Side-chain swaps in a minibinder against an Agenet domain protein

The starting design was a 63-residue minibinder, with two helices flanking a stretch of strands and loops, and it had no reliably predicted way of sitting on its target. That target was an Agenet domain-containing protein from asterids, and the sequence used may be just one domain of it.

Target sequence: MASTGEDATIQYFEKGAAVEISSNDEGFRGSWFEGTVIRPPSETTTSISSRSKRNSVRNQYNKNKKNTLRVLVEYKNLMEDEAGTKRLREELDLVQLRPPPPGEKLQSFKFNEEVDAYYNEGWWEGVVTGVLGNGMYSVFFRGNREQIDFKASQLRLHREWVKGKWIPPLEDVPPLELEHDEVRRF

Starting binder: MERELEKKKEAAVKFFRERGVPVEEEDLKIFKEGNGLRFFLRNKELPKRVEALLRRYFRRFFR

Here is the predicted structure of the unmutated complex.
Amino acid sequence: MASTGEDATIQYFEKGAAVEISSNDEGFRGSWFEGTVIRPPSETTTSISSRSKRNSVRNQYNKNKKNTLRVLVEYKNLMEDEAGTKRLREELDLVQLRPPPPGEKLQSFKFNEEVDAYYNEGWWEGVVTGVLGNGMYSVFFRGNREQIDFKASQLRLHREWVKGKWIPPLEDVPPLELEHDEVRRF
Amino acid sequence: MERELEKKKEAAVKFFRERGVPVEEEDLKIFKEGNGLRFFLRNKELPKRVEALLRRYFRRFFR
Repeated sequence: MASTGEDATIQYFEKGAAVEISSNDEGFRGSWFEGTVIRPPSETTTSISSRSKRNSVRNQYNKNKKNTLRVLVEYKNLMEDEAGTKRLREELDLVQLRPPPPGEKLQSFKFNEEVDAYYNEGWWEGVVTGVLGNGMYSVFFRGNREQIDFKASQLRLHREWVKGKWIPPLEDVPPLELEHDEVRRF
Repeated sequence: MERELEKKKEAAVKFFRERGVPVEEEDLKIFKEGNGLRFFLRNKELPKRVEALLRRYFRRFFR
């Protein structure tokens, strides 16, 4: 029987799994940062403080009745220290994580297509507002209402990860899997 | 001495404004602590992720 807060996506976040990390910090909405799972999803008692018999059992159990799964991650490109000797680690809610989107074969984009643009050490959601030629595109960012030009190599198709499913669905599923399931067409 | 921190405060304002966050220099406080800096925006310490991004941003200005 599944517990409250358990998600069909837990299997994607085993130790060592590549992930993308979202942020609700002011100015960072719509961004995704790359990282790796250090400690898989577990209940709220599992931070770096691993003393299972915590100081006050009564109070800790009451606070932990809220079923929030936490994941310890390590960022690929962000450091804890100014000297850059140790990658940043954070304990985050499971809902802040997703697996990396699948690679796309296409390196071209259309007007009005939703994309993520890579800059400022992460992926930022925007929409294509100009197809400039020579593999260049204008992208508009709704959050700060800026328009910036990018090379195709800095862009990817925008996808959402919701309850274990990509939106839009993965239309580039290899044909071999479609041969076995006639119901997969819709 | 304080000039270094003032330049970093100016850079931090630019960092946030580039991300659509309306920030003035008076909103930011930077304190030296040991071998590093602690950053506060409107009296709340910045999340570690934001501080890490800000430190990388400083490398662009103070190579």

Nothing was measured at the bench; every structure and outcome here was computed. A script chose the swaps and made each variant from the incumbent, the best design up to that point.

1. R19Q replaced an arginine in the binder's first helix with a neutral, polar side chain. With the pose unsettled, the arginine had no assignable partners. Following the swap, the predicted complex was about as stable as before, so the starting design remained the incumbent. Removing this charge did not by itself settle the pose.

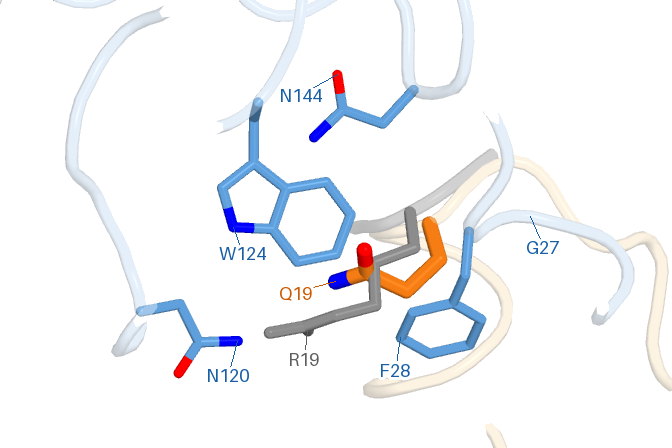
Binder swap R19Q with target G27, F28, N120, W124 and N144, showing the old side chain in gray, the new one in orange and target residues in blue. The close-ups each come from a single predicted structure, whose polar contacts are dashed; the text goes by what most predictions agree on, which may be fewer bonds.

2. K48Y+R49V exchanged adjacent positive residues in the second helix, neither with known contacts, for an aromatic and a branched hydrophobe. The model returned impaired binding, and the pair was dropped. The pose stayed uncertain, and neither swap could be blamed individually.

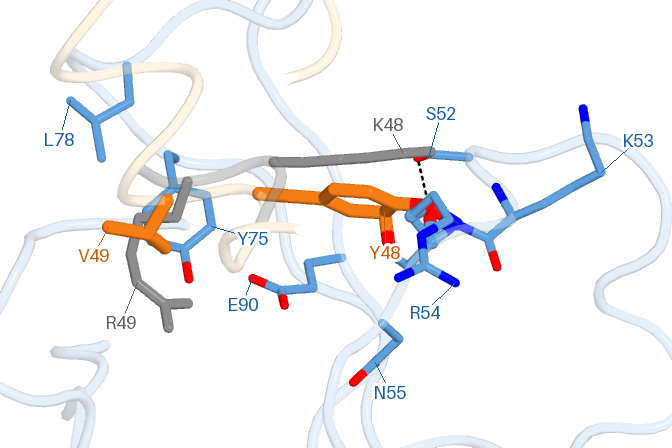
Binder swaps K48Y+R49V with target residues including Y75, L78 and E90.

3. R49E reversed the charge of that same arginine, whose partners were undefined. Grafting it onto the incumbent loosened the predicted grip, and it was discarded. Repulsion from acidic target residues was conceivable, but there was no dependable pose to support it.

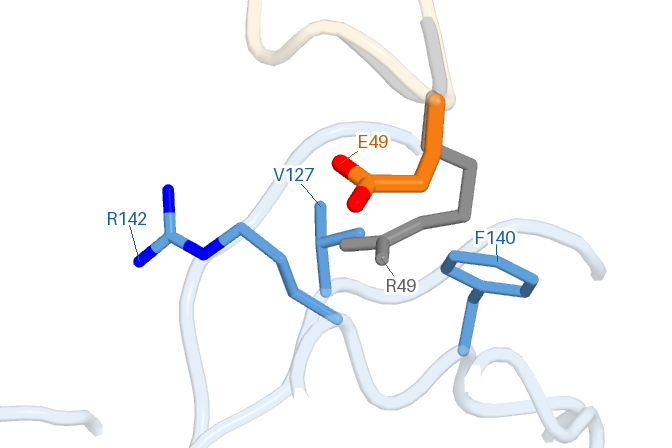
Binder swap R49E, with the old binder laid onto the new pose and target V127, F140 and R142 drawn.

4. R19N+R56H put a shorter polar residue in place of an arginine in each helix, neither with established contacts. The modelled complex was about equally stable, and the pair was not kept. The binder still had no definite seat.

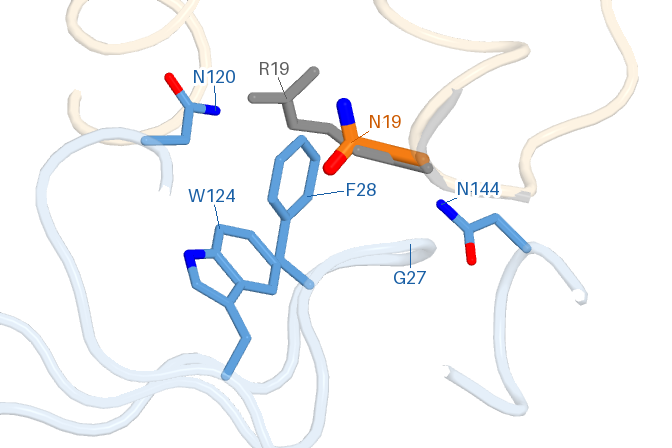
Binder swap R19N with target G27, F28, N120, W124 and N144.

5. P47H replaced the loop proline just ahead of the second helix, which had no assigned partner. Predicted binding was impaired, so the proline stayed. Its rigid ring may have helped shape the entry to the helix, though no contacts could confirm this.

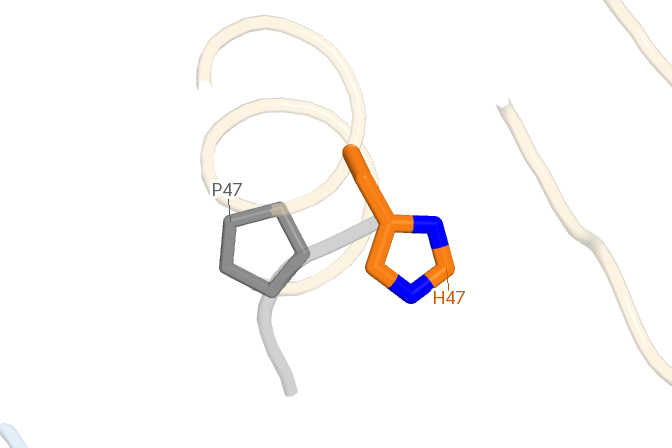
Binder swap P47H, with the old binder laid onto the new pose and no target residue near enough to draw.

6. R55H shortened a second-helix arginine of unknown contacts and removed most of its charge. The computed grip was essentially unchanged, and the incumbent stood. The variant's placement was still unreliable.

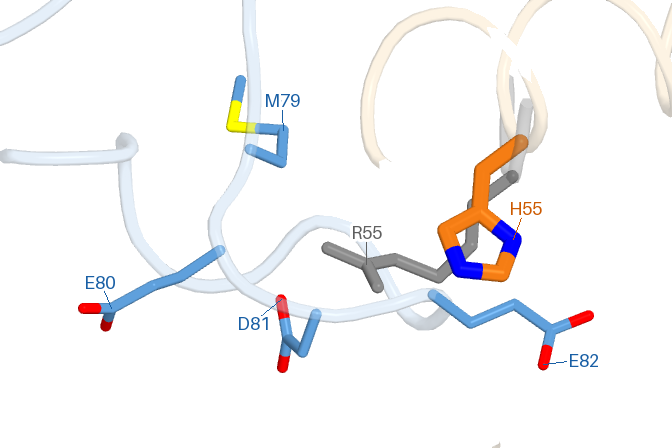
Binder swap R55H with target M79, E80, D81 and E82.

7. L53I turned a second-helix leucine, also without defined partners, into its isomer. The complex was predicted to be about as stable, and leucine was retained. The isoleucine did settle against target F28, F33 and L78, pointing to a hydrophobic patch, but the altered branching brought no evident advantage.

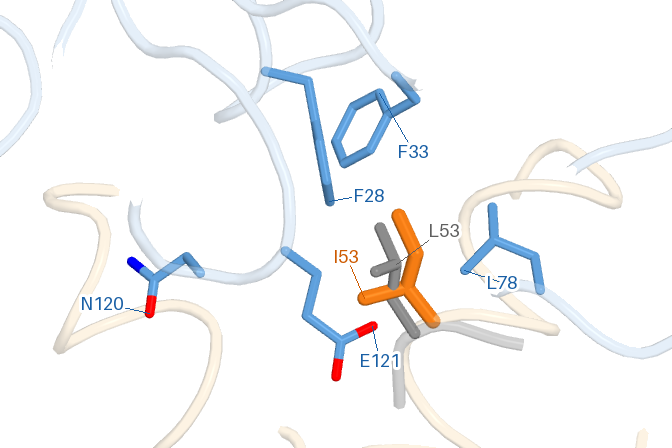
Binder swap L53I with target F28, F33, L78, N120 and E121.

8. N35F put an aromatic ring in place of a loop asparagine with no established contacts. The model showed much the same binding, and the swap was set aside. The phenylalanine found no lasting partner, so it probably buried little against the target.

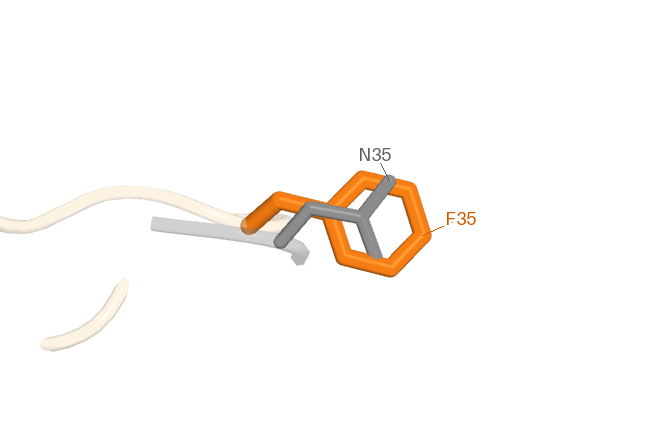
Binder swap N35F, with no target residue close enough to draw.

9. R19I gave the first helix a branched hydrophobe in place of the arginine, whose contacts were still undefined. Adding it greatly improved the predicted grip, and this variant became the incumbent. I19 nestled against target G27, F28 and W124. Since glutamine and asparagine had also removed the charge without benefit, the gain most likely came from laying a nonpolar side chain against those aromatic rings.

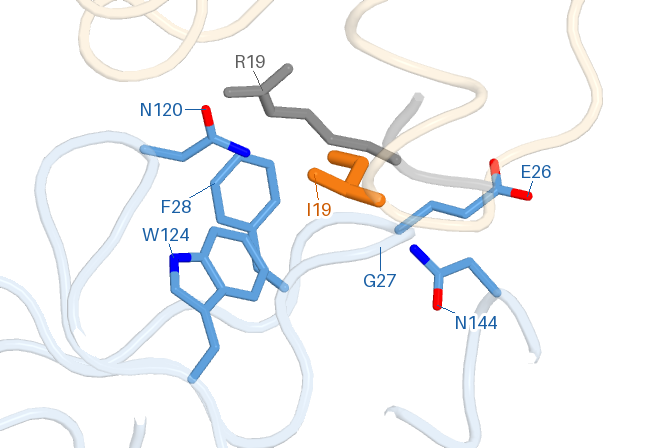
Binder swap R19I with target residues including G27, F28 and W124.

10. R49L+R56A removed two arginines from the second helix. R49 had touched and hydrogen-bonded to target S23 and Y75 and formed a salt bridge with E90. R56 had bonded to the backbone of target N77 and lain against E121 in a salt bridge. Following the swaps, the modelled complex was more stable, and both were carried forward. L49 met target F28, F33 and Y75, and A56 stayed against E121, while binder I19 lost touch with G27. Burying leucine among aromatics plausibly outweighed the lost polar bonds, which compete with water, but neither swap was tested alone. Valine at 49 had fared worse, though alongside K48Y and before R19I, so shape or context may have mattered too.

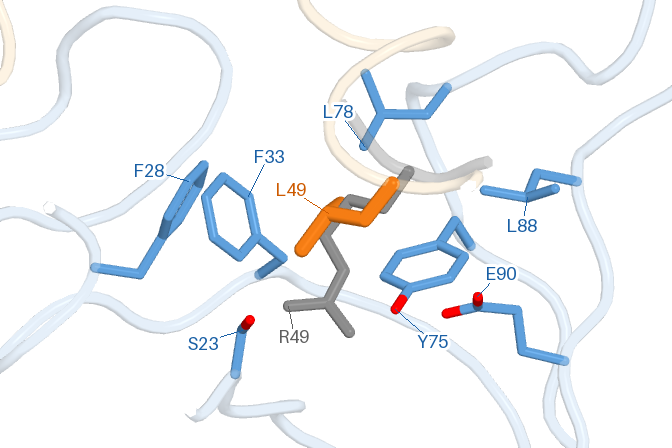
Binder swap R49L with target residues including S23, F28, F33, Y75 and E90.

11. K14E reversed the charge of a first-helix lysine that had no consistent contact with the target. Predicted binding was essentially unaltered, and the incumbent held. E14 likewise stayed clear, and a new salt bridge from binder R17 to target E146 brought no apparent benefit.

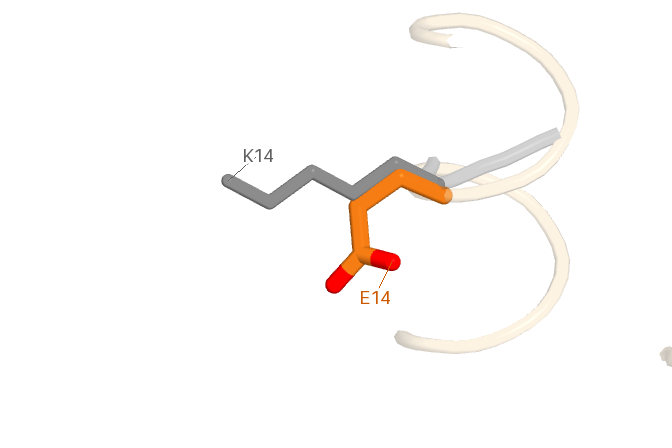
Binder swap K14E, with no target residue within drawing range.

12. L37S made a leucine in the second strand, then without a regular target partner, small and polar. It left the expected grip about the same and was not adopted. The serine only grazed target E82, suggesting that little had been gained or lost.

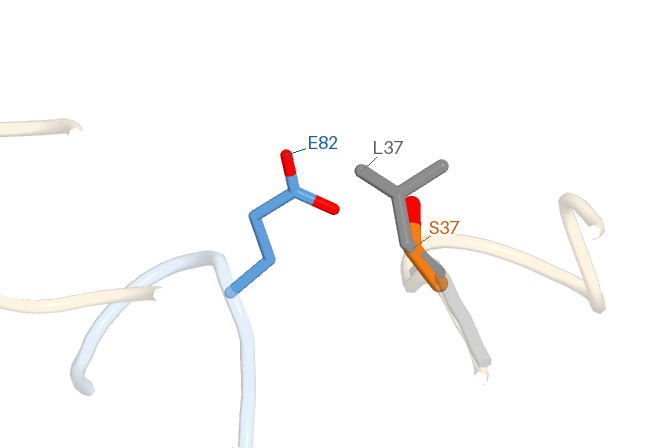
Binder swap L37S with target E82.

13. R55V removed a second-helix arginine that had hydrogen-bonded to the backbone of target M79 and E80 and rested on D81 and E82, all in an acidic loop. The predicted complex was about equally stable, so arginine stayed. Valine reached only E82, but binder N35 gained a backbone-to-backbone hydrogen bond with that residue, and binder L37 also came against it. These gains may have offset the arginine's lost contacts.

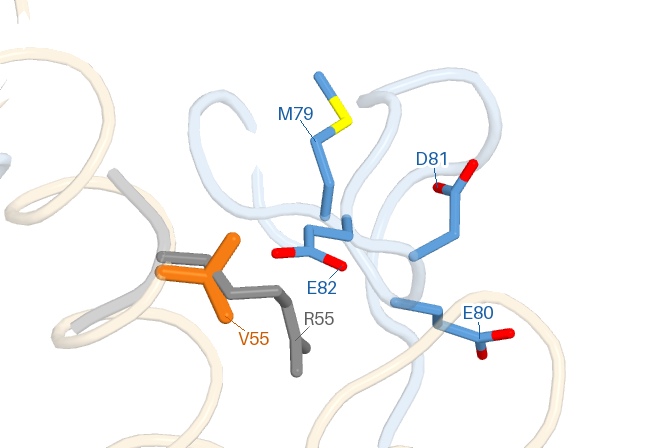
Binder swap R55V with target M79, E80, D81 and E82.

14. Y57Q replaced a second-helix tyrosine that had just brushed target N120. The model gave about the same binding, and the swap was not kept. Q57 hydrogen-bonded to N120, and binder F15, I19 and L37 picked up contacts with target N120, G27 and E82, respectively. Against that, binder R60 lost its bond to N120, R55 its bond to the M79 backbone, and L53 its contact with E121. It looked like an even trade.

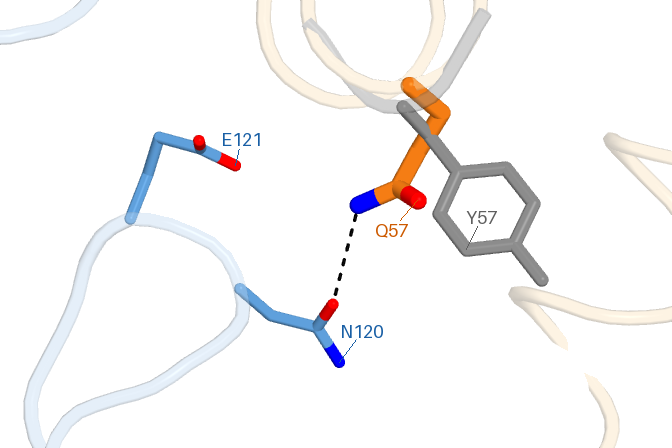
Binder swap Y57Q with target N120 and E121.

15. E18T shortened a first-helix glutamate that had hydrogen-bonded to target N120 and, through its backbone, to N144. Grafting it on left the computed grip about level, and glutamate remained. Threonine made the same bonds, so neither the charge nor the length seemed essential.

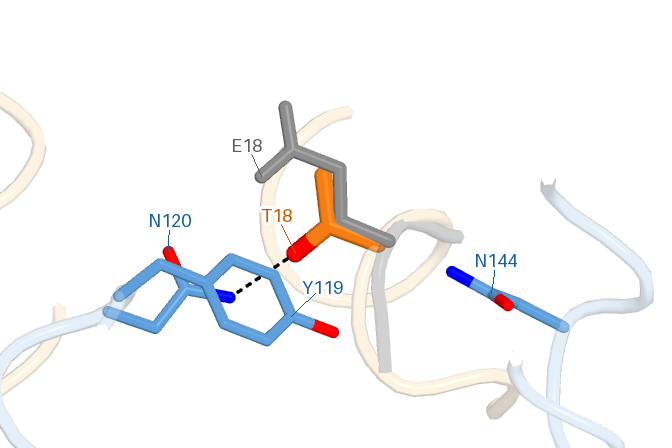
Binder swap E18T with target Y119, N120 and N144.

16. R55M substituted a long, flexible, uncharged side chain for the arginine that had bonded to target M79 and E80 and leaned on D81 and E82. The predicted complex became more stable, making this the incumbent. M55 lay along target E80, D81 and E82. Binder N35 and L37 engaged E82 as they had with valine, and binder R59 gained a hydrogen bond to the D81 backbone, although L53 parted from target E121. Valine had not helped, nor had histidine in the starting design, so methionine's reach along the loop, perhaps with the R59 bond, was a likelier cause than charge removal.

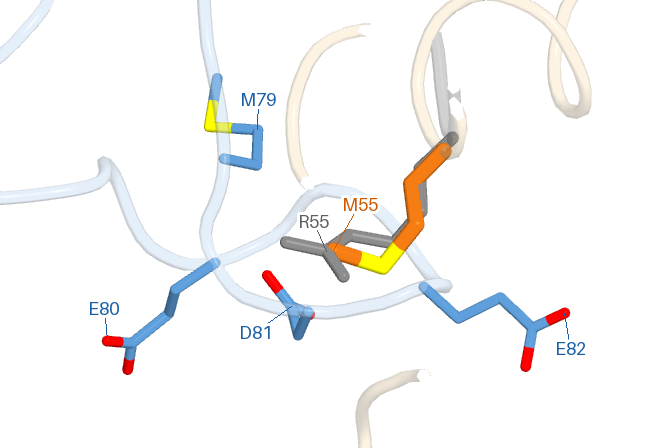
Binder swap R55M with target M79, E80, D81 and E82.

17. K7E reversed a first-helix lysine that had no persistent target partner. Modelled binding hardly moved, and lysine was kept. E7 also stayed off the target, and although binder E4 came near the like-charged target E82, no clear penalty followed.

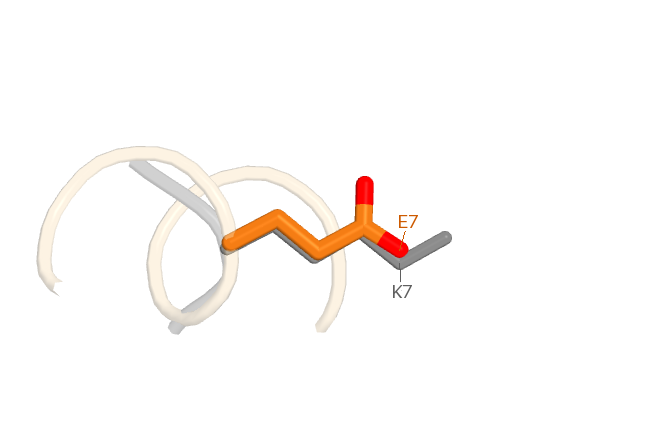
Binder swap K7E, with no target residue near enough to show.

18. L37T put a small polar residue in place of the strand leucine, which by now rested on target E82. It loosened the predicted grip and was rejected. T37 hydrogen-bonded to E82, but binder N35 lost its backbone bond there, and binder R59 lost its hold on target D81 and G84. Serine had been tolerated before these contacts formed, suggesting that leucine mattered once it supported this arrangement.

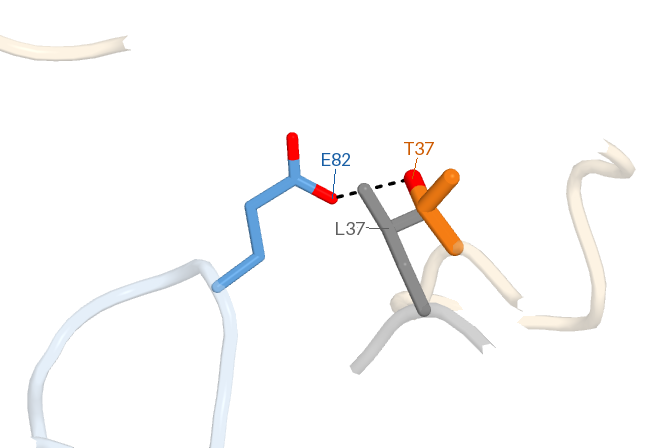
Binder swap L37T with target E82.

The best design overall carried R19I+R49L+R55M+R56A. It was predicted to bind far better than the starting design, with a confidently modelled interface.

Final binder: MERELEKKKEAAVKFFREIGVPVEEEDLKIFKEGNGLRFFLRNKELPKLVEALLMAYFRRFFR

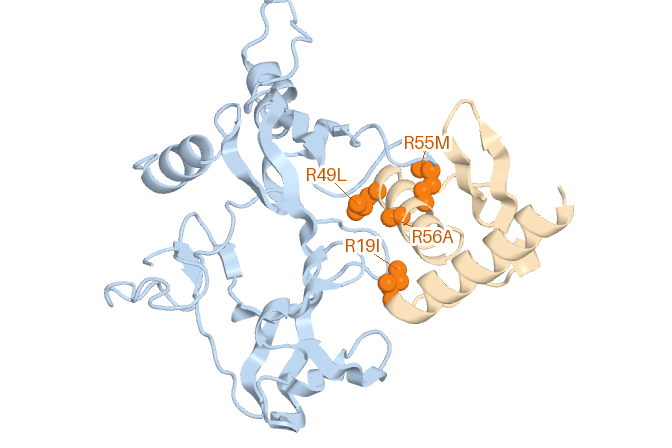
The whole final complex, with the target pale blue, the binder pale orange and side chains that differ from the start as orange spheres.

The predictions favored nonpolar side chains over the target's aromatic patch. Isoleucine at binder position 19, against target F28 and W124, was the clearest case, since polar amides there achieved nothing. The second helix covered the rest, with L49 on target F33 and Y75, V50 on F28, A52 on L78, and L53 on F28, F33 and L78. Leucine at 49 and a small alanine at 56 were supported only as a pair.

Along the target's acidic loop, the predictions preferred a long, uncharged methionine at binder position 55 to arginine, with leucine at 37. Polar contacts surrounded them: binder N35 and R59 bonded to the loop's backbone, and K8 paired with target E82. Elsewhere, binder R60 engaged target N120 and E121, and the backbone of E18 bonded to target N144.

The predictions argued against histidine in place of binder P47, which ended up against target D25, and against glutamate at 49, the K48Y+R49V pair, and threonine at 37 once the loop was engaged. Charge reversals away from the interface earned nothing, and a new hydrogen bond was no advantage when it came at the cost of neighboring contacts.